# Fitting a nanobody to a dinitrogenase iron-molybdenum cofactor protein

A surface that mixes hydrocarbon with charge poses a double problem. A binder must cover the nonpolar patches closely without stripping water from polar groups that it cannot then satisfy. Our target, a protein annotated as dinitrogenase iron-molybdenum cofactor from a Candidatus Bathyarchaeota archaeon, offers such a site, where a helix lies beside a pair of strands and their connecting turn. The binder is a 118-residue nanobody (VHH).

Target sequence: MPSNFCLILHAQSHGRDTLNRKKFRIAVATNEKKELEDNVSEVFGRANTFTIVQIEDGEIQGVKLIENPAATYIHGAGPIVVKELVDLKIDLIIAPQFGPGASTILEQHGVTMIKAEAGTKVREAIQDALTHVHNRS

Starting nanobody: EVQLVESGGGLVQPGGSLRLSCTASGMDIILRRMGWYRQAPGNQRELAATINILLIPKYADSVKGRFTISRDKNTVYLQMNSLKPEDTAVYYCHLPVYPPNGPNPEYWGQGTQVTVSS

Modelled complex:
């Protein structure tokens, strides 16, 4: 069973450390302005919004909505979104997929990338992501 | 209206196992801290286990190593192994006030009986 995933596992070691911290931030690429009641976007770089969830001591402490200025771009949306997420000090980002350029930059800044199926409810996507990272040994 | 519904209780011999489930209706419990409490006859209700949104559990000393709390979406489980007669109690699913000191009220299930007896 050959796997290209060995190199990716190196980049994802920060996910465990993030979950062990008392305070961290999750971003979810979302469709609308419904925050935790929203759904995962069909895209990452041109997502209409990002829902930012602040977690501390195993509790949600805050939810913030960001409208994506790059949502209507023909090209170049990915780097703009990645810079915004890095500046917001996001620890985990949930989206349906990530382009190779975005992946490289997010990995370089220690941001854990979690894929979630488009249309998944935000709360389910976050819980699935946390369960997935928790179960990794 | 919000309801928490427990299931999985019953009669079991010492050393046996049971798996309790708790499901919510009227709202979901996704990304919520949840707990299992128990009340033996003549005693006050006591914490058995909790699980936070990071899936980090906490256990009462009396059940540590024998009970495992877990969750899957809108369901919370309590796996109870190596059961002892002193584990006999009504077990309640608990959804605490959220956030702490916040506007969302706590909820309790109706309870499920666990009886450990020869």
């Amino acid at each position: 069973m050959p796997s290209n995933f060995c190199l990716i596992l190196h980049a994802q070691s920060h996910g465990r450390d993030t979950l062990n911290r008392k305070k961290f931030r999750i971003a979810v690429a979302t469709n609308e302005k419904k925050e935790l009641e929203d759904n995962v976007s069909e895209v990452f770089g041109r997502a209409n919004t990002f829902t930012i969830v602040q977690i501390e001591d195993g509790e949600i402490q805050g939810v913030k909505l960001i409208e994506n200025p790059a949502a209507t771009y023909i090209h170049g949306a990915g780097p703009i979104v990645v810079k915004e997420l890095v500046d917001l000090k996001i620890d985990l980002i949930i989206a349906p997929q990530f382009g190779p350029g975005a992946s490289t930059i997010l990995e370089q800044h220690g941001v854990t990338m979690i894929k979630a199926e488009a249309g998944t409810k935000v709360r389910e996507a976050i819980q699935d992501a946390l369960t997935h990272v928790h179960n990794r040994s | 209206e919000v309801q928490l519904v427990e299931s999985g209780g019953g009669l079991v011999q010492p050393g046996g196992s049971l798996r309790l489930s708790c499901t919510a209706s009227g709202m979901d419990i996704i990304l919520r801290r949840m707990g299992w409490y128990r009340q033996a006859p003549g005693n006050q209700r006591e914490l058995a286990a909790t699980i936070n949104i990071l899936l980090i559990p906490k256990y009462a000393d009396s059940v540590k190593g024998r009970f495992t709390i877990s969750r899957d979406k809108n369901t919370v489980y309590l796996q109870m192994n190596s059961l002892k007669p002193e584990d006999t109690a009504v077990y309640y699913c608990h959804l605490p006030v959220y956030p702490p000191n916040g506007p969302n009220p706590e909820y309790w299930g109706q309870g499920t009986q666990v009886t450990v007896s020869s």

All structures and binding outcomes here are computed, and none is measured. Residues are numbered sequentially along each chain, without an antibody numbering scheme.

In the starting model, the nanobody's CDR1 loop lays Ile30 and Leu31 against the target helix, with Asp28 and Arg33 forming salt bridges nearby. CDR2, through residues 52 to 55, meets the turn at target Gly58 and the far end of that helix. Framework Lys73 pairs with target Asp128. Each mutant is built from, and compared with, the best design so far, called the reference.

## 1. I53L

Introducing I53L into the binder decreases its predicted affinity for the target. In CDR2, Ile53 rests against target Ile55, Gly58 and Glu59, and its main chain hydrogen-bonds to that of Gly58. Leucine keeps these nonpolar contacts and adds target Ile60, but the hydrogen bond disappears. Moving the side-chain branch outward may disturb the backbone's fit in this setting. The edit is set aside.

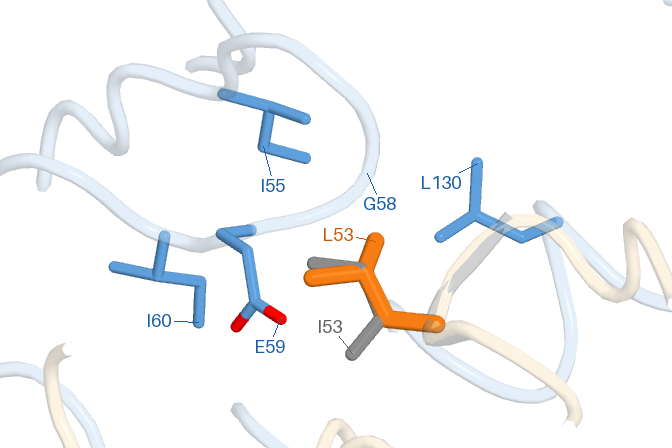
I53L beside target Ile55, Gly58, Glu59, Ile60 and Leu130, with the old side chain gray, the new one orange and target residues blue, as in all the close-ups. Each close-up shows one of several predicted models, with close polar atoms joined by dashes; only those that persist from model to model count as bonds in the text.

## 2. R33F

With R33F, predicted affinity falls below that of the reference. Arg33 of CDR1 forms a salt bridge with target Glu59 and a hydrogen bond to the backbone of target Asp57. Phenylalanine can make neither, and the mutant cannot be placed reliably on the target. A purely nonpolar ring is probably a poor neighbor for this acidic turn, and arginine stays.

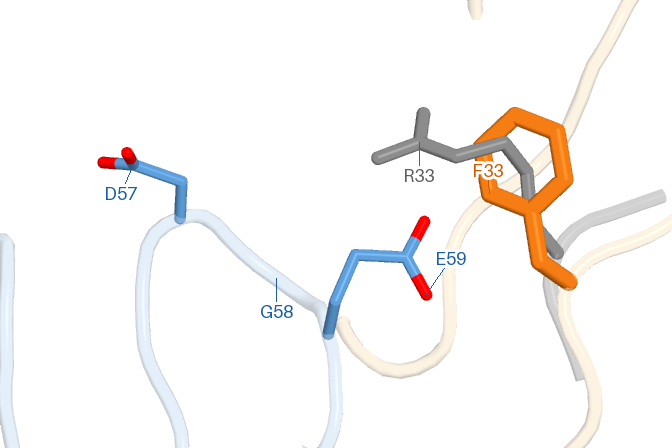
R33F near target Asp57, Gly58 and Glu59.

## 3. V97P+P99Y+P100R

The modelled interface after V97P+P99Y+P100R is plausibly more stable. None of the original residues at these CDR3 positions holds a steady contact, nor do the new Pro97 and Arg100. Tyr99, however, lies along the target strand from Ile60 through Val63.

Elsewhere, binder Asp28 gains a salt bridge to target Lys121, and the backbone of binder Ile30 bonds to target Arg123, while binder Leu55 draws away from target Thr131 and His134. Covering the strand is an attractive explanation, but the edits arrive together and cannot be credited separately. This mutant becomes the reference.

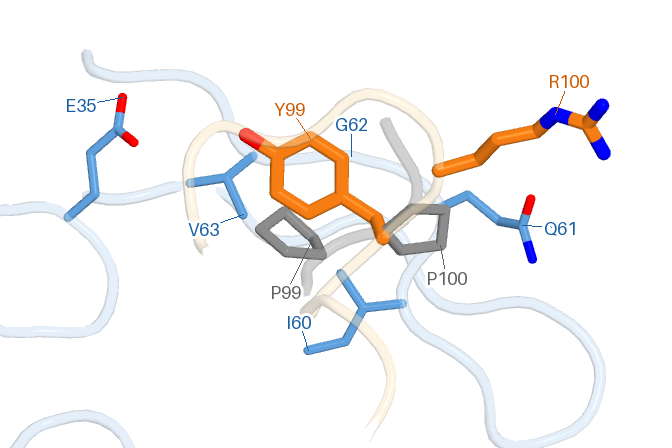
P99Y+P100R near target Glu35 and Ile60 to Val63, with the old binder superimposed on the new pose.

## 4. L31Q

When L31Q is introduced into the reference, predicted binding is greatly weakened. Leu31 of CDR1 sits between Ile60 on the target strand and Arg123, Ile126 and Gln127 on the helix. With glutamine, no dependable binding arrangement emerges. Burying an amide among isoleucines and the hydrocarbon stems of polar residues probably costs hydration with little in return. Leucine is retained.

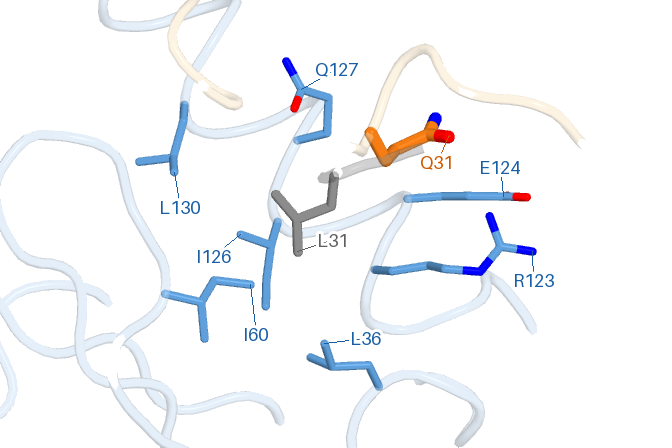
L31Q among target Leu36, Ile60, Arg123, Ile126, Gln127 and Leu130.

## 5. L54F

The predicted effect of L54F is a large reduction in target engagement. Leu54 of CDR2 touches target Gly58 and Leu130, whereas the phenylalanine mutant has no well-defined position on the target. Both side chains are hydrophobic, so the likely difficulty is shape: a broad, rigid ring may not fit between turn and helix. The reference stands.

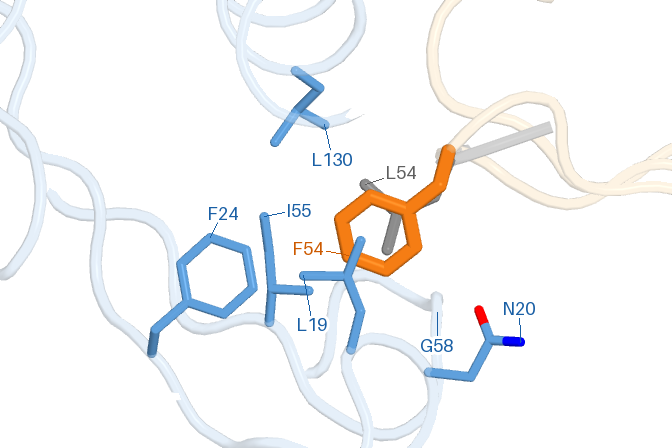
L54F with target Leu19, Asn20, Phe24, Ile55, Gly58 and Leu130.

## 6. Y99H

Introducing Y99H lowers the binder's predicted affinity. Where Tyr99 covers target Ile60 through Val63, histidine only grazes Glu59, Ile60 and Gln61. The neighboring binder Tyr98 also loses a hydrogen bond to target Glu37. New bonds from the backbones of binder Leu31 and Ile53 to target Gln127 do not make up the difference. The smaller, more polar ring seems to cover the strand too poorly, and tyrosine stays.

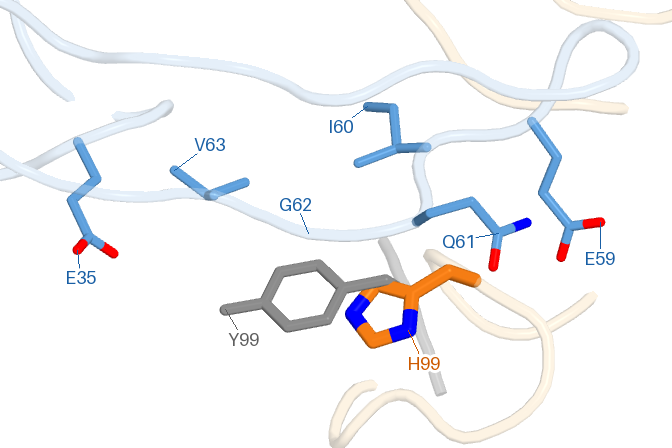
Y99H alongside target Glu35 and Glu59 to Val63.

## 7. L31M+L54A

Under L31M+L54A, computed affinity drops far below the reference. The model no longer settles on a complex, leaving Leu31's contacts between strand and helix, and Leu54's with target Gly58 and Leu130, without clear replacements. Methionine is nonpolar but unbranched, and alanine removes most of a side chain. Either could spoil the fit, and this pair cannot tell us which does. Both are dropped.

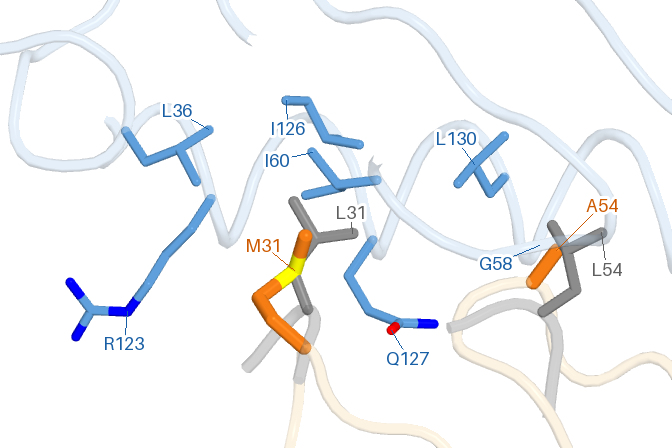
L31M+L54A with target Leu36, Gly58, Ile60, Arg123, Ile126, Gln127 and Leu130.

## 8. R33H

The modelled interface after R33H is plausibly as stable as before. Histidine still lies against target Glu59, though it gives up arginine's salt bridge. Meanwhile, the backbones of binder Leu31 and Ile53 gain hydrogen bonds to target Gln127. Set beside R33F, this suggests that polarity matters more at position 33 than a full charge. With no clear gain, the reference keeps arginine.

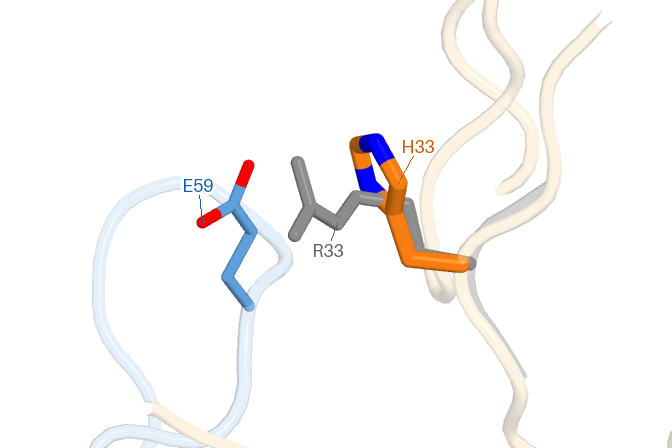
R33H next to target Glu59.

## 9. L31V

When L31V is introduced, predicted binding is sharply weakened, and the complex becomes too uncertain to describe. Valine preserves the hydrophobic character of Leu31 but is a carbon shorter and branches next to the backbone. It probably cannot reach target Ile60 and Ile126 as leucine does. Being nonpolar is evidently not enough here, and the edit is discarded.

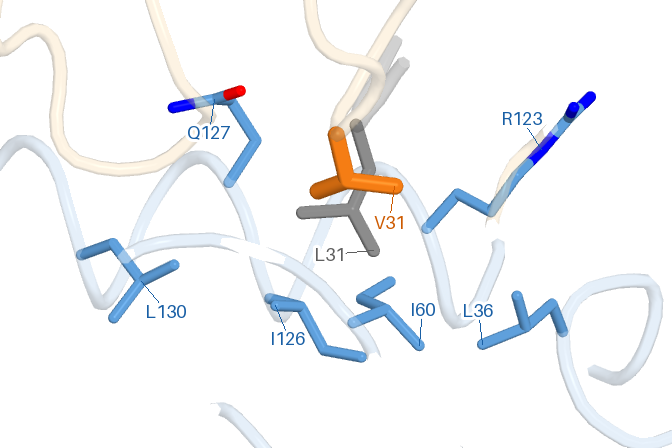
L31V facing target Leu36, Ile60, Arg123, Ile126, Gln127 and Leu130.

## 10. L54N+I56Q

L54N+I56Q leaves predicted target engagement greatly reduced. In the reference CDR2, Leu54 meets target Gly58 and Leu130, and Ile56 leans on target His134. With amides at both positions, no trustworthy placement is found. Asparagine may be too short to cover Leu130, or the loss of Ile56 may matter; the paired edits leave this unresolved. Neither is kept.

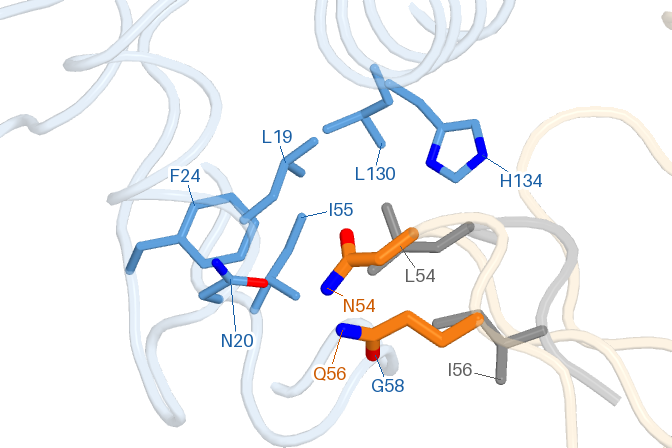
L54N+I56Q near target Leu19, Phe24, Gly58, Leu130 and His134.

## 11. L55I+I56F+Y98G

Introducing L55I+I56F+Y98G decreases predicted affinity. In CDR2, position 55 loses its faint touch on target Thr131, and position 56 trades target His134 for Asn20. In CDR3, Tyr98 contacts target Leu36 and Arg123 and hydrogen-bonds to Glu37 and Arg123, all of which glycine forfeits. Binder Asp28 and Ile30 also lose their bonds to target Lys121 and Arg123, respectively. Removal of the tyrosine is the most visible loss, although its share is not isolated. The reference is unchanged.

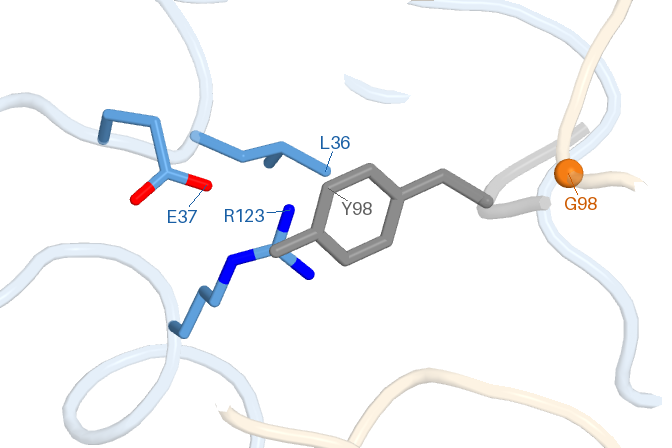
Y98G beside target Leu36, Glu37 and Arg123.

## 12. L31F+I53L

For L31F+I53L, predicted affinity is far lower than for the reference. Leu31 and Ile53 normally share target Ile60, with Ile53 also bonded to the Gly58 backbone, but the mutant yields no reliable complex. A phenyl ring may crowd the space between strand and helix. Because I53L was itself unfavorable in an earlier background, the blame cannot be divided with certainty. The pair is rejected.

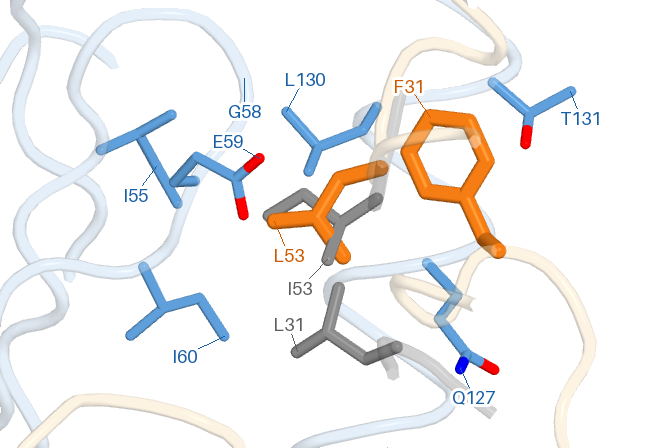
L31F+I53L with target Ile55, Gly58 to Ile60, Gln127, Leu130 and Thr131.

## 13. I53T

The modelled interface after I53T is plausibly less stable. Threonine keeps the main-chain bond to target Gly58, adds a side-chain bond to that same backbone and still touches target Ile60. However, it loses target Ile55, and the nanobody shifts. Binder Leu54 takes up that contact and Leu55 settles against target Leu130 and Thr131, while CDR1 loses its bonds to target Lys121 and Arg123. The extra hydrogen bond apparently does not repay the smaller nonpolar surface and altered seating. Isoleucine remains in the reference.

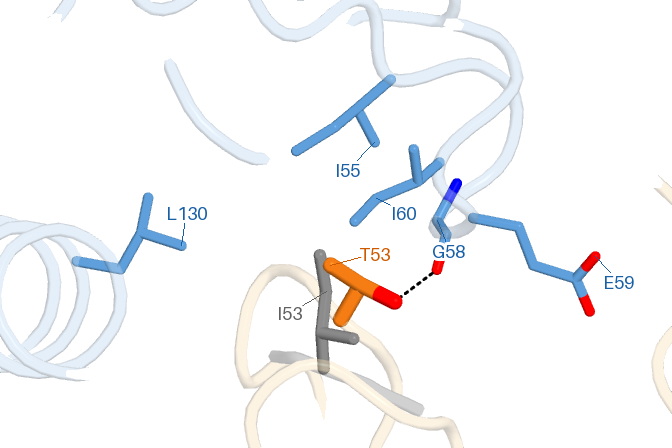
I53T near target Ile55, Gly58, Glu59, Ile60 and Leu130.

## 14. L31R

When L31R is introduced into the reference, predicted binding is severely weakened. No credible arrangement replaces the one in which Leu31 nestles against target Ile60 and Ile126. Arginine would bring a long, charged side chain into this largely nonpolar space, close to the like charge of target Arg123. As with the other replacements here, it probably fails to match leucine's fit, and it is not adopted.

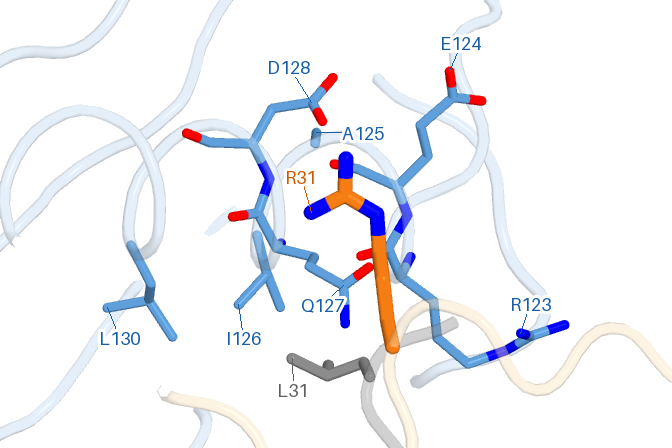
L31R near target Arg123 to Asp128 and Leu130, with the mutant superimposed on the earlier design's pose.

## 15. I30V+L31V

The computed effect of I30V+L31V is a steep fall in target engagement. In the reference, Ile30 lies across target Arg123, Glu124 and Gln127, and its backbone bonds to Arg123. Shortening both it and Leu31 leaves the binding geometry undetermined. Since L31V alone gives a similar result, we learn only that I30V does not rescue it. Both edits are dropped.

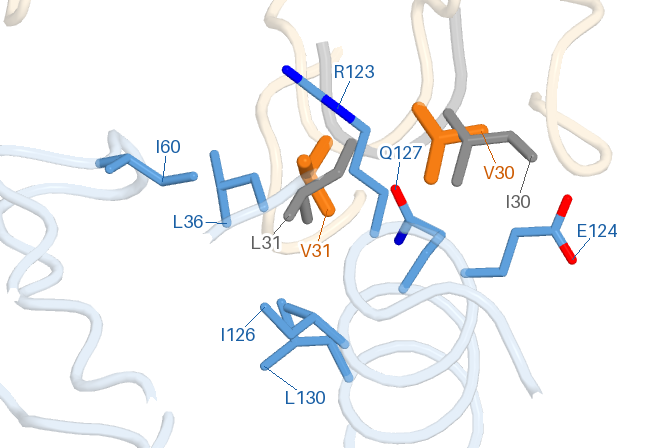
I30V+L31V against target Leu36, Ile60, Arg123, Glu124, Ile126, Gln127 and Leu130.

## 16. M34A

Introducing M34A increases the binder's predicted affinity. Neither methionine nor alanine at this CDR1 position makes a steady contact with the target, but the backbones of binder Leu31 and Ile53 gain hydrogen bonds to target Gln127. Residue 34 usually points into a nanobody's core, so a smaller side chain may let the loops settle differently. The same bonds appear with Y99H and R33H without a net gain, so contacts alone do not explain the result. This mutant becomes the reference.

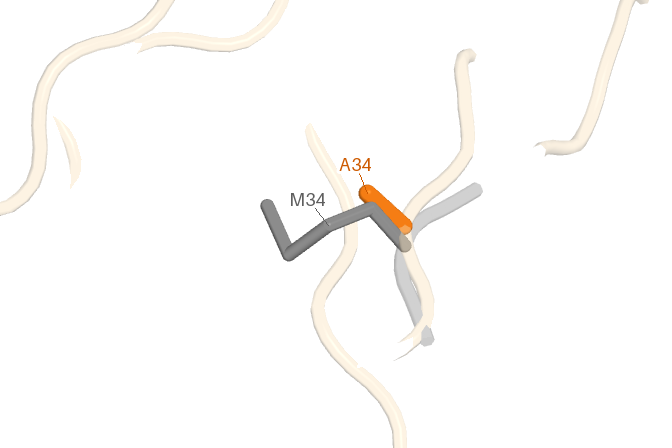
M34A, with no target residue close enough to be drawn.

## 17. I53L+Y99M

With I53L+Y99M, predicted affinity improves over the reference. Leu53 now keeps the main-chain bond to target Gly58 and gains target Ile60, while giving up contact with target Ile55 and Leu130 and the bond to Gln127. Met99 follows the target strand from Ile60 to Gly62, stopping short of Val63. Binder Leu54 and Leu55 engage target His134, and binder Tyr98 releases target Arg123.

I53L was unfavorable in the starting design, where the Gly58 bond was lost, so its effect may depend on its surroundings. Alternatively, the flexible methionine may supply the whole gain. Both edits pass into the new reference.

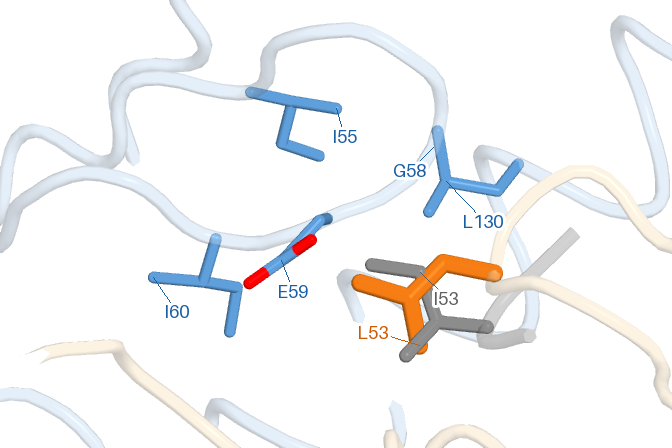
I53L beside target Ile55, Gly58, Glu59, Ile60 and Leu130.

## 18. L54Q

The modelled interface after L54Q is plausibly more stable. Gln54 preserves leucine's contacts with target Phe24, Gly58 and Leu130, and its amide hydrogen-bonds to the backbone of target Leu19. The bond to target His134 is lost, and binder Leu55 moves from His134 to Thr131. Binder Leu53 gains contact with target Leu130 and a backbone bond to Gln127.

Glutamine seems to combine a slender stem that covers nonpolar surface with a polar tip that reaches a partner. That reading fits the earlier mutants, since phenylalanine is bulkier and alanine and asparagine are shorter. The edit is kept.

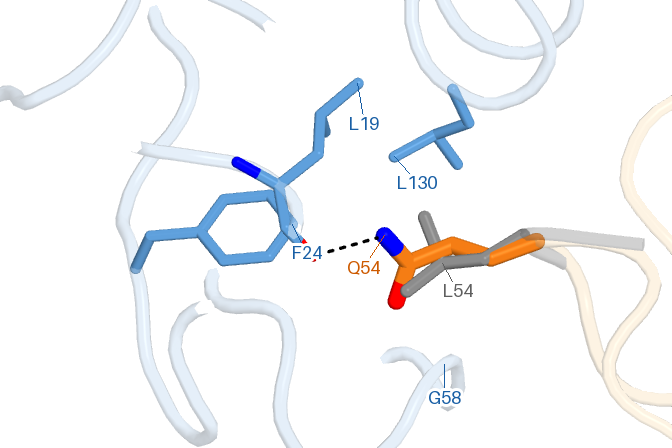
L54Q with target Leu19, Phe24, Gly58 and Leu130.

## The resulting design

The best design is the last mutant, which differs from the start by M34A+I53L+L54Q+V97P+P99M+P100R. Its interface is modelled with confidence, and its predicted binding is far better than that of the starting nanobody.

Final nanobody: EVQLVESGGGLVQPGGSLRLSCTASGMDIILRRAGWYRQAPGNQRELAATINLQLIPKYADSVKGRFTISRDKNTVYLQMNSLKPEDTAVYYCHLPPYMRNGPNPEYWGQGTQVTVSS

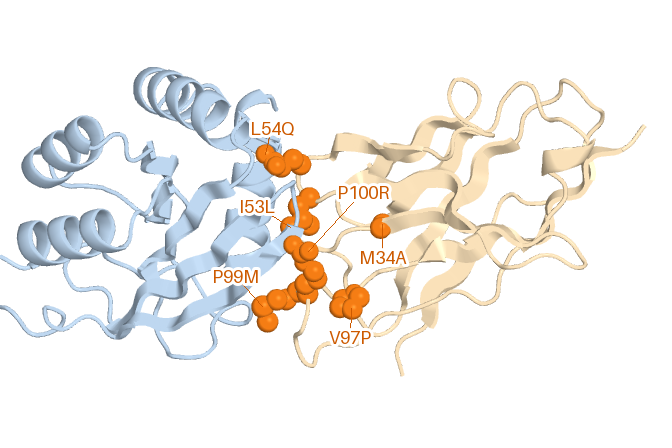
The whole final complex, with the target pale blue, the binder pale orange and side chains that differ from the start shown as orange spheres.

## What this target wants from a binder

Above all, the predictions favor leucine at binder position 31, between target Ile60 and Ile126. Glutamine, valine and arginine each undo the modelled complex, as do the paired mutants containing methionine or phenylalanine there. Beside it, the best design retains Ile30 against the helix and Asp28 paired with target Arg123. Position 33 is best kept polar, as arginine or histidine facing target Glu59, and phenylalanine should be avoided.

In CDR2, the models favor a main-chain hydrogen bond from position 53 to target Gly58, supported by isoleucine or, in the right background, leucine. Threonine serves less well. Position 54 needs to cover target Phe24 and Leu130 without the bulk of a ring, and glutamine does so while reaching the backbone of target Leu19. Shorter residues there fare badly, though only in paired edits.

In CDR3, the favored designs keep Tyr98 against target Leu36 and lay tyrosine or methionine, rather than histidine, at position 99 along target Ile60 to Gly62. Arg100 adds a hydrogen bond to target Gln61 in the final model, and alanine is preferred to methionine at position 34, away from the interface. Overall, the predictions favor closely fitted nonpolar side chains between helix and strand, with polar groups placed where they can reach a partner without unseating the binder.